# Designing an antibody against a DUF7352 protein

Our target is a DUF7352 domain-containing protein from Caudoviricetes: MTTKTVVHRVTIPFADETLVQLPGFVRALHAAPARPHIDPTETSIELWYLAIADIDEVMDVRVRVAGTGHPFTFRADHLASFLTNGGQFVWHVFVEYPLEEKLR

We start from this antibody Fv, with heavy (H:) and light (L:) chains each numbered sequentially: VH: QVQLVQSGAEVKKPGSSVKVSCKASGGTFRLYIDSWVRQAPGQGLEWMGGILSLSGKPNYAQKFQGRVTITADESTSTAYMELSSLRSEDTAVYYCARHLFDTDIVAEELNGPMKIWGQGTTVTVSS VL: QSALTQPASVSASPGQSITISCTGTSSNIGNHDYVSWYQQHPGKAPKLLIFDVNKRQSGVSHRFSGSKSGNTASLTISGLQAEDEADYYCASDAGDDTMVFGTGTKVTVL

Every structure and binding outcome here is a computed prediction, not an experimental measurement.

## Trial 1

We begin with H:L110R + L:T98V, and predicted affinity decreases sharply relative to the template, our best design so far. In CDR-H3, H:Leu110 rests against target Thr5 and shares a backbone hydrogen bond with Thr3, while L:Thr98 only grazes target Met1. The variant cannot be placed reliably. A charge may suit the leucine's site poorly, but we cannot separate the mutations.

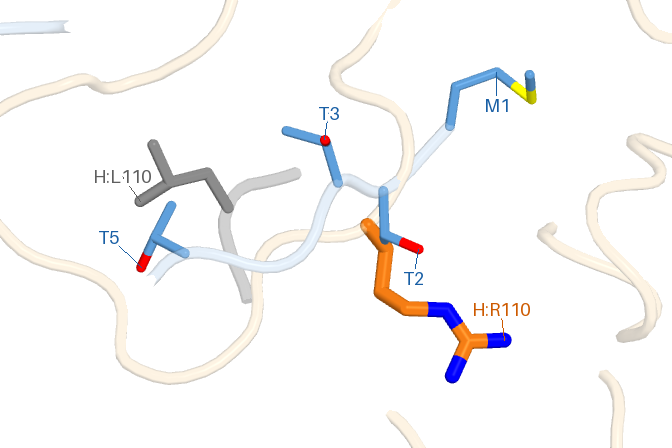
H:L110R is overlaid on the template's pose, with the old side chain gray, the new one orange, and target Met1, Thr2, Thr3 and Thr5 blue. Here and below, any dashes link polar atoms that lie close in one sampled model; the text goes by what most predictions agree on, which may be fewer bonds.

## Trial 2

With H:E109K + L:D97N, predicted affinity decreases steeply. H:Glu109 normally lies against target Lys4, and L:Asp97 brushes target Met1 and Thr2. No dependable binding arrangement emerges, so repulsion between the two lysines remains a guess.

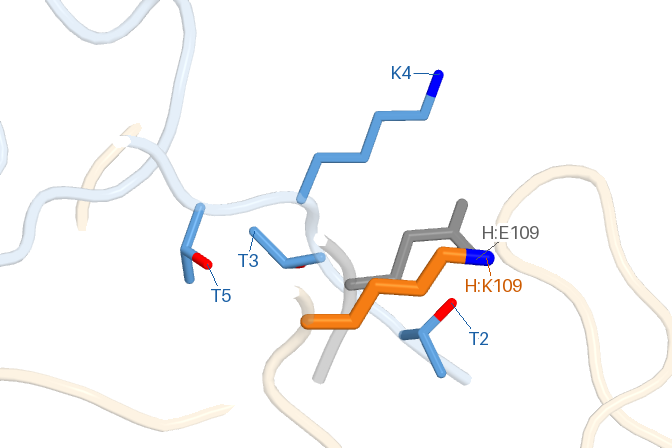
H:E109K is shown beside target Thr2, Thr3, Lys4 and Thr5.

## Trial 3

Now take H:L31I + H:L52F. Predicted affinity increases, and this becomes our template. In CDR-H1, H:Ile31 meets target Val26, where the leucine met Ile52. In CDR-H2, H:Leu52 hardly reaches target Ile55, but H:Phe52 sits against both Ile52 and Ile55. Together, the new side chains seem to cover this hydrophobic patch better.

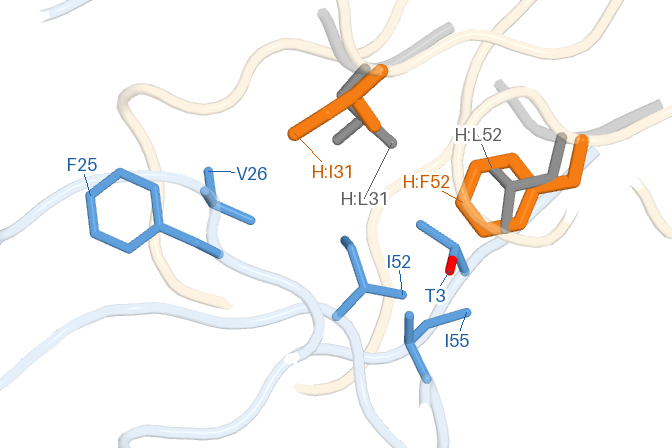
H:L31I + H:L52F appear with target Thr3, Phe25, Val26, Ile52 and Ile55.

## Trial 4

What about H:F52L alone? Predicted affinity decreases, so we keep the phenylalanine. Leucine merely skims target Ile52 and Ile55, and H:Phe101 loses touch with target Thr2 and Thr3. This reversal isolates a benefit from the ring, probably because it fills space that leucine cannot.

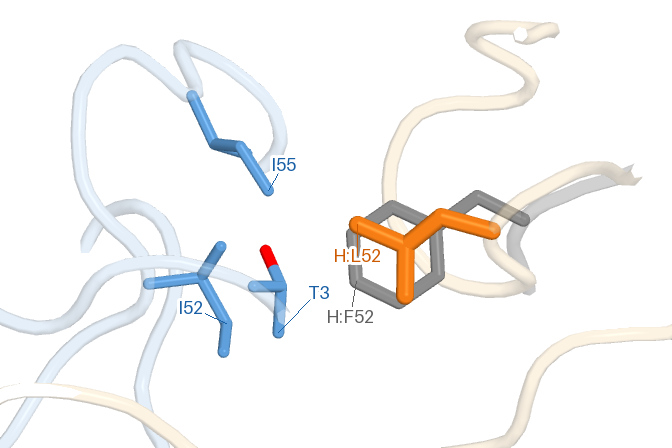
H:F52L is drawn with target Thr3, Ile52 and Ile55.

## Trial 5

The pair H:I31Y + H:D104T brings a large decrease in predicted affinity. In the template, H:Ile31 touches target Val26, and the backbone of H:Asp104 hydrogen-bonds to target Arg27. The variant has no trustworthy placement. Tyrosine could be too bulky, or CDR-H3 could need its aspartate.

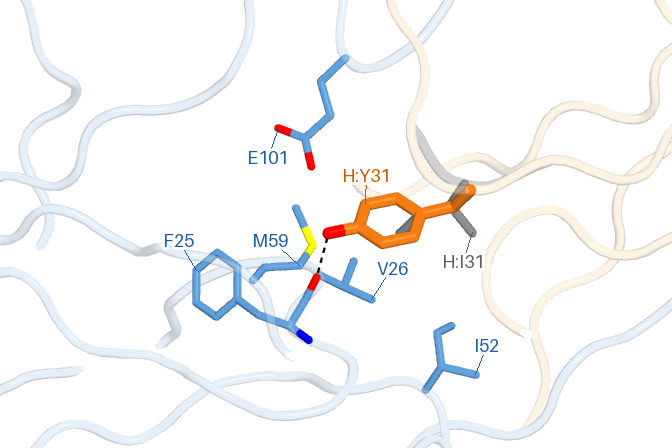
H:I31Y is shown among target Phe25, Val26, Ile52, Met59 and Glu101.

## Trial 6

Next comes H:T28Y + H:E109D, and predicted affinity is about unchanged, so the template stays. H:Tyr28 keeps the threonine's contact with target Glu100 and adds a backbone hydrogen bond with Glu101. Meanwhile, the shorter H:Asp109 scarcely reaches target Lys4. A gain may offset a loss, or neither may matter much.

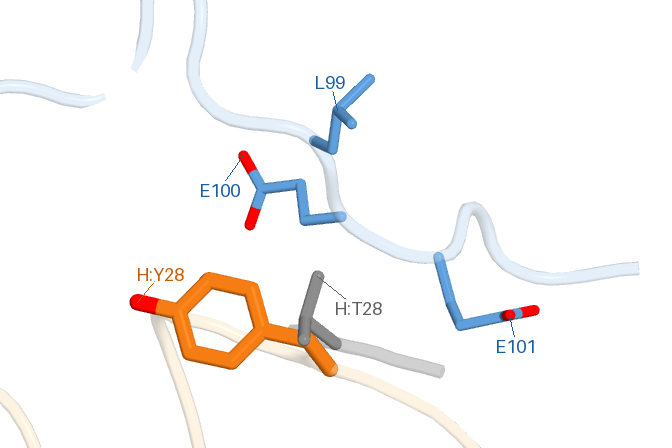
H:T28Y appears beside target Leu99, Glu100 and Glu101.

## Trial 7

With H:I105V, predicted affinity holds roughly steady, and we keep the template. Both side chains make only glancing contact with target Arg27 and Leu50, which may be why removing a methyl group matters so little.

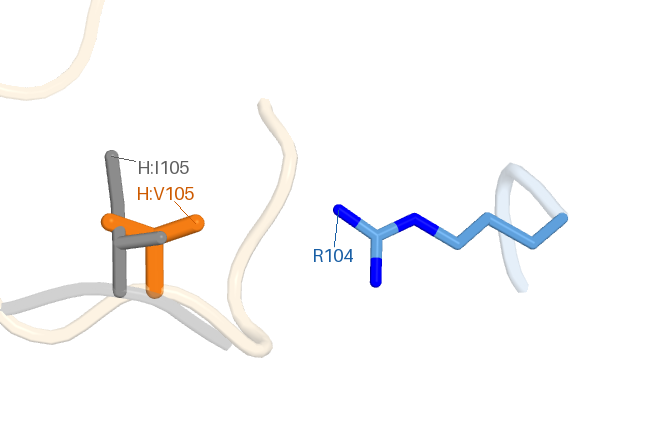
H:I105V is drawn with target Arg104.

## Trial 8

For H:L110E + L:T98H, predicted affinity decreases greatly. We are again replacing the leucine that lies along target Thr3 and Thr5, and the threonine near target Met1. The new contacts are too uncertain to read. Both charges at H:110 have now fared badly, suggesting a nonpolar preference, although L:Thr98 changes each time too.

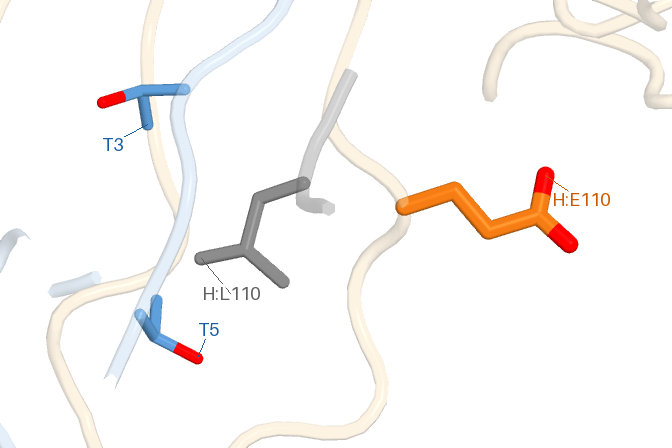
H:L110E is overlaid on the template's pose beside target Thr3 and Thr5.

## Trial 9

Consider H:D104N + H:G112L: predicted affinity decreases sharply. Both original residues hydrogen-bond through their backbones, H:Asp104 to target Arg27 and H:Gly112 to target Met1. Side chains can influence such bonds by reshaping a loop, but without a credible model of this complex, we cannot blame either mutation.

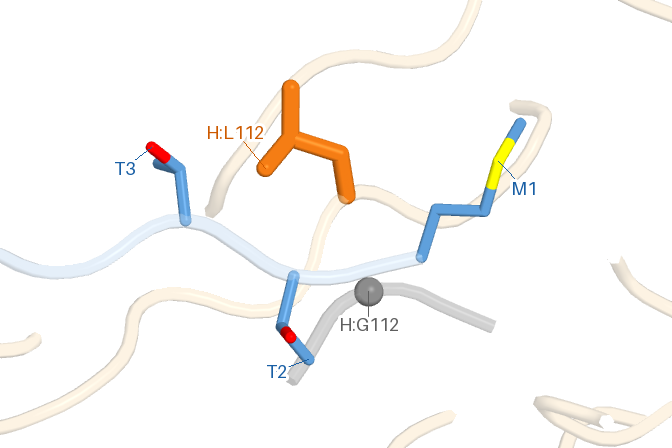
H:G112L is shown with target Met1, Thr2 and Thr3.

## Trial 10

Moving to H:F29W + H:N111H, we see predicted affinity decrease. The ring at H:29 remains peripheral, brushing target Glu100 instead of Glu101. H:His111 lies against target Met1 and Thr2 but lacks the asparagine's hydrogen bond to the Met1 backbone. That bond is a plausible cost, though the tryptophan may contribute.

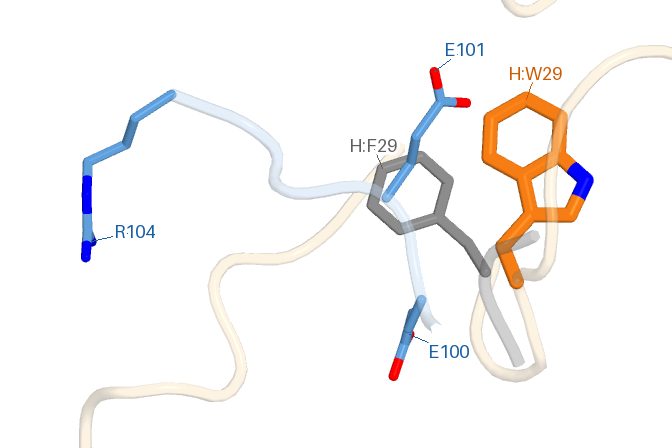
H:F29W appears with target Glu100, Glu101 and Arg104.

## Trial 11

With H:S55N + H:I105V, predicted affinity increases, and both mutations enter the template. H:Ser55 only just reaches target Ile55, whereas the longer asparagine settles against it. H:Val105 stays at the fringe of target Arg27 and Leu50. Since the valine alone makes little difference in trial 7, the asparagine's reach probably supplies the gain.

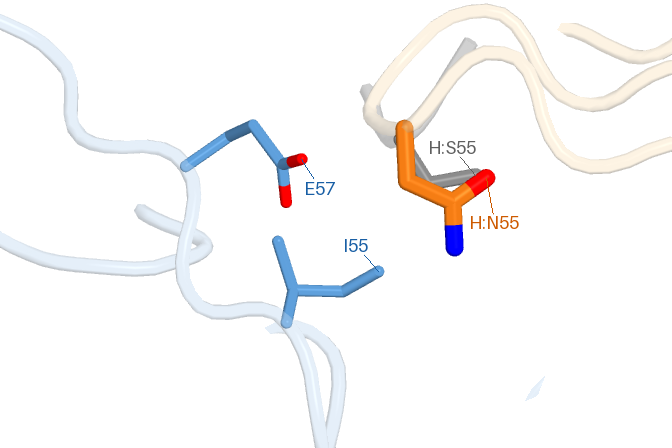
H:S55N is drawn beside target Ile55 and Glu57.

## Trial 12

Combining H:F52L + H:E109D decreases predicted affinity substantially. As in trial 4, leucine loosens the contact with target Ile52 and Ile55, and H:Phe101 loses target Thr2 and Thr3. H:Asp109 meets target Thr2, where the glutamate met Lys4. The missing ring likely explains part of the drop, and the shorter acid may add to it.

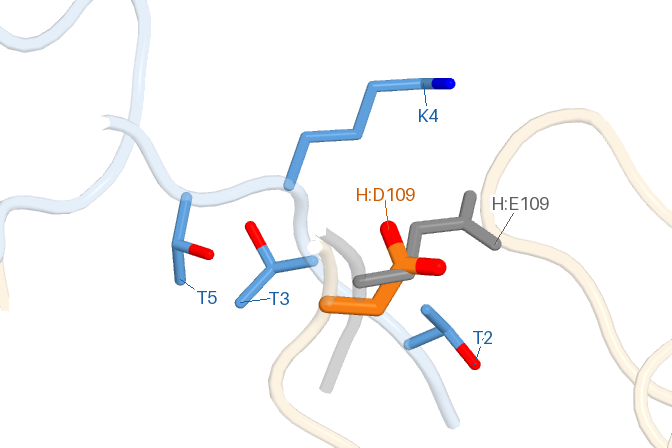
H:E109D is shown alongside target Thr2, Thr3, Lys4 and Thr5.

## Trial 13

How about H:R30W + H:I31L? The result is a large decrease in predicted affinity. H:Arg30 hydrogen-bonds to the backbones of target Phe25 and Val26 and forms a salt bridge with Glu100. Tryptophan keeps the Phe25 bond and packs more broadly, but gives up the Val26 bond and the bridge. H:Leu31 retains target Val26 and adds Ile52. Extra packing apparently cannot replace the arginine's polar interactions, although neither mutation is isolated.

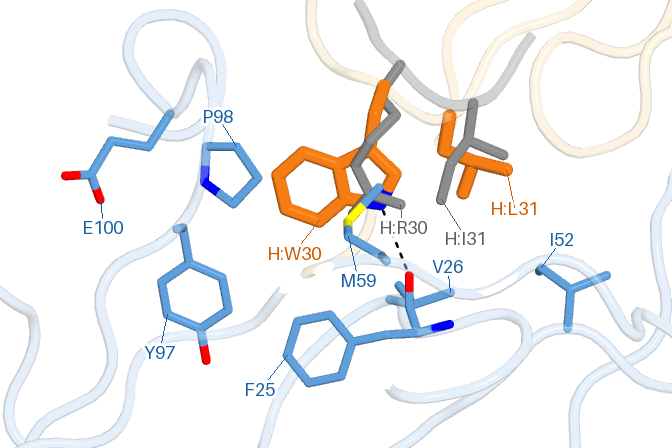
H:R30W + H:I31L appear among target Phe25, Val26, Ile52, Met59, Tyr97, Pro98 and Glu100.

## Trial 14

Now take H:G112I. Predicted affinity increases, giving us a new template. The glycine's backbone hydrogen bond with target Met1 disappears, and isoleucine only grazes target Leu103, so the local contacts do not explain the gain.

Elsewhere, H:Phe52 reaches target Thr3, H:Asn55 reaches target Glu57, and the H:Arg30 backbone bonds to target Glu100, while other contacts lapse, including the bond from H:Asp104 to target Arg27. Perhaps the whole interface settles differently. The contrast with trial 9 could reflect leucine's different branching or the accompanying H:D104N.

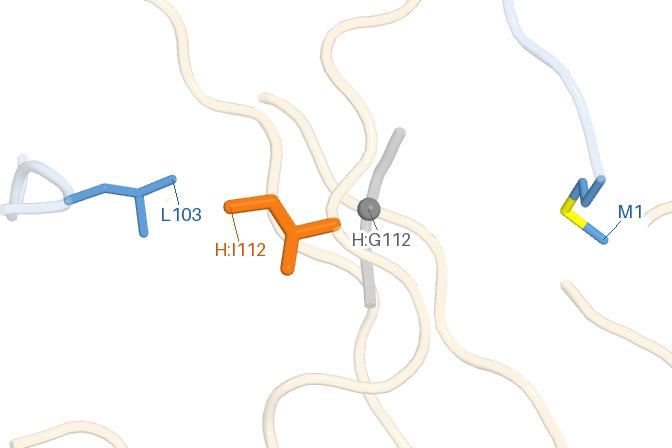
H:G112I is drawn with target Met1 and Leu103.

## Trial 15

With H:E109Y, predicted affinity decreases steeply. In this template, H:Glu109 lies against target Thr2 and Thr3, hydrogen-bonding to both the backbone and side chain of Thr3. Tyrosine instead leans on target Lys4, and H:Phe52 also loses target Thr3. Backbone bonds return at H:Leu110 and H:Ile112, but seemingly cannot make up for the carboxylate's interactions.

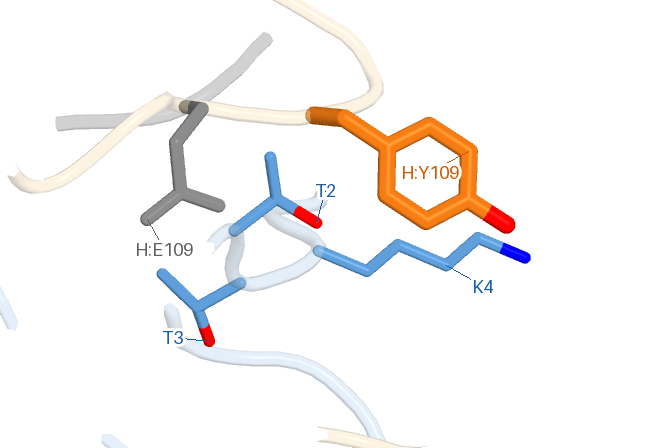
H:E109Y is shown beside target Thr2, Thr3 and Lys4.

## What this target wants

Our best design carries H:L31I + H:L52F + H:S55N + H:I105V + H:G112I. Its predicted affinity is far above that of the start, with moderate confidence in the modelled interface.

Here is its sequence: VH: QVQLVQSGAEVKKPGSSVKVSCKASGGTFRIYIDSWVRQAPGQGLEWMGGIFSLNGKPNYAQKFQGRVTITADESTSTAYMELSSLRSEDTAVYYCARHLFDTDVVAEELNIPMKIWGQGTTVTVSS VL: QSALTQPASVSASPGQSITISCTGTSSNIGNHDYVSWYQQHPGKAPKLLIFDVNKRQSGVSHRFSGSKSGNTASLTISGLQAEDEADYYCASDAGDDTMVFGTGTKVTVL

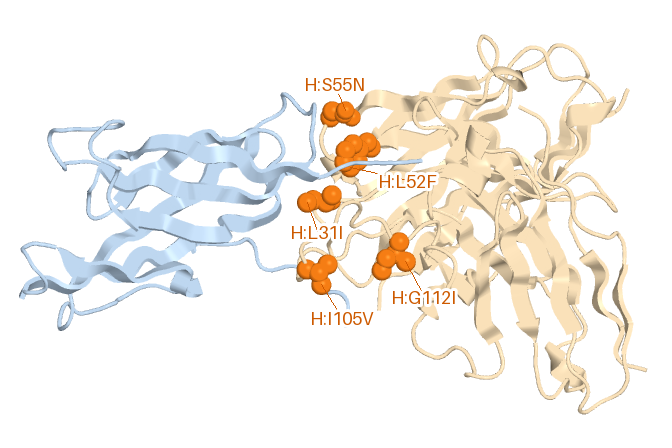
The whole final complex shows the target in pale blue and the binder in pale orange, with side chains that differ from the start as orange spheres.

So what do the predictions favor? Over the target's hydrophobic Ile52 and Ile55, they favor side chains with enough reach: phenylalanine at H:52 and, probably, asparagine at H:55. H:Ile31 covers target Val26, though its own contribution is untested. At H:30, they appear to favor arginine, which offers hydrogen bonds to the target's backbone and a positive charge near its Glu100.

The target's N-terminal stretch, Met1 to Thr5, is held largely by CDR-H3, with help from L:Asp93. Here the preferred designs have glutamate at H:109, nonpolar leucine at H:110 and hydrogen-bonding asparagine at H:111, though the last two are judged only from paired mutations. Isoleucine at H:112 seems to help indirectly, and H:105 accepts isoleucine or valine.

The predictions argue most directly against leucine at H:52 and tyrosine at H:109. Less certainly, they discourage lysine at H:109, charges at H:110, histidine at H:111, large aromatics at H:30 or H:31, and replacing H:Asp104. Overall, they favor filling out the hydrophobic patch while preserving the polar side chains that anchor the binder around it.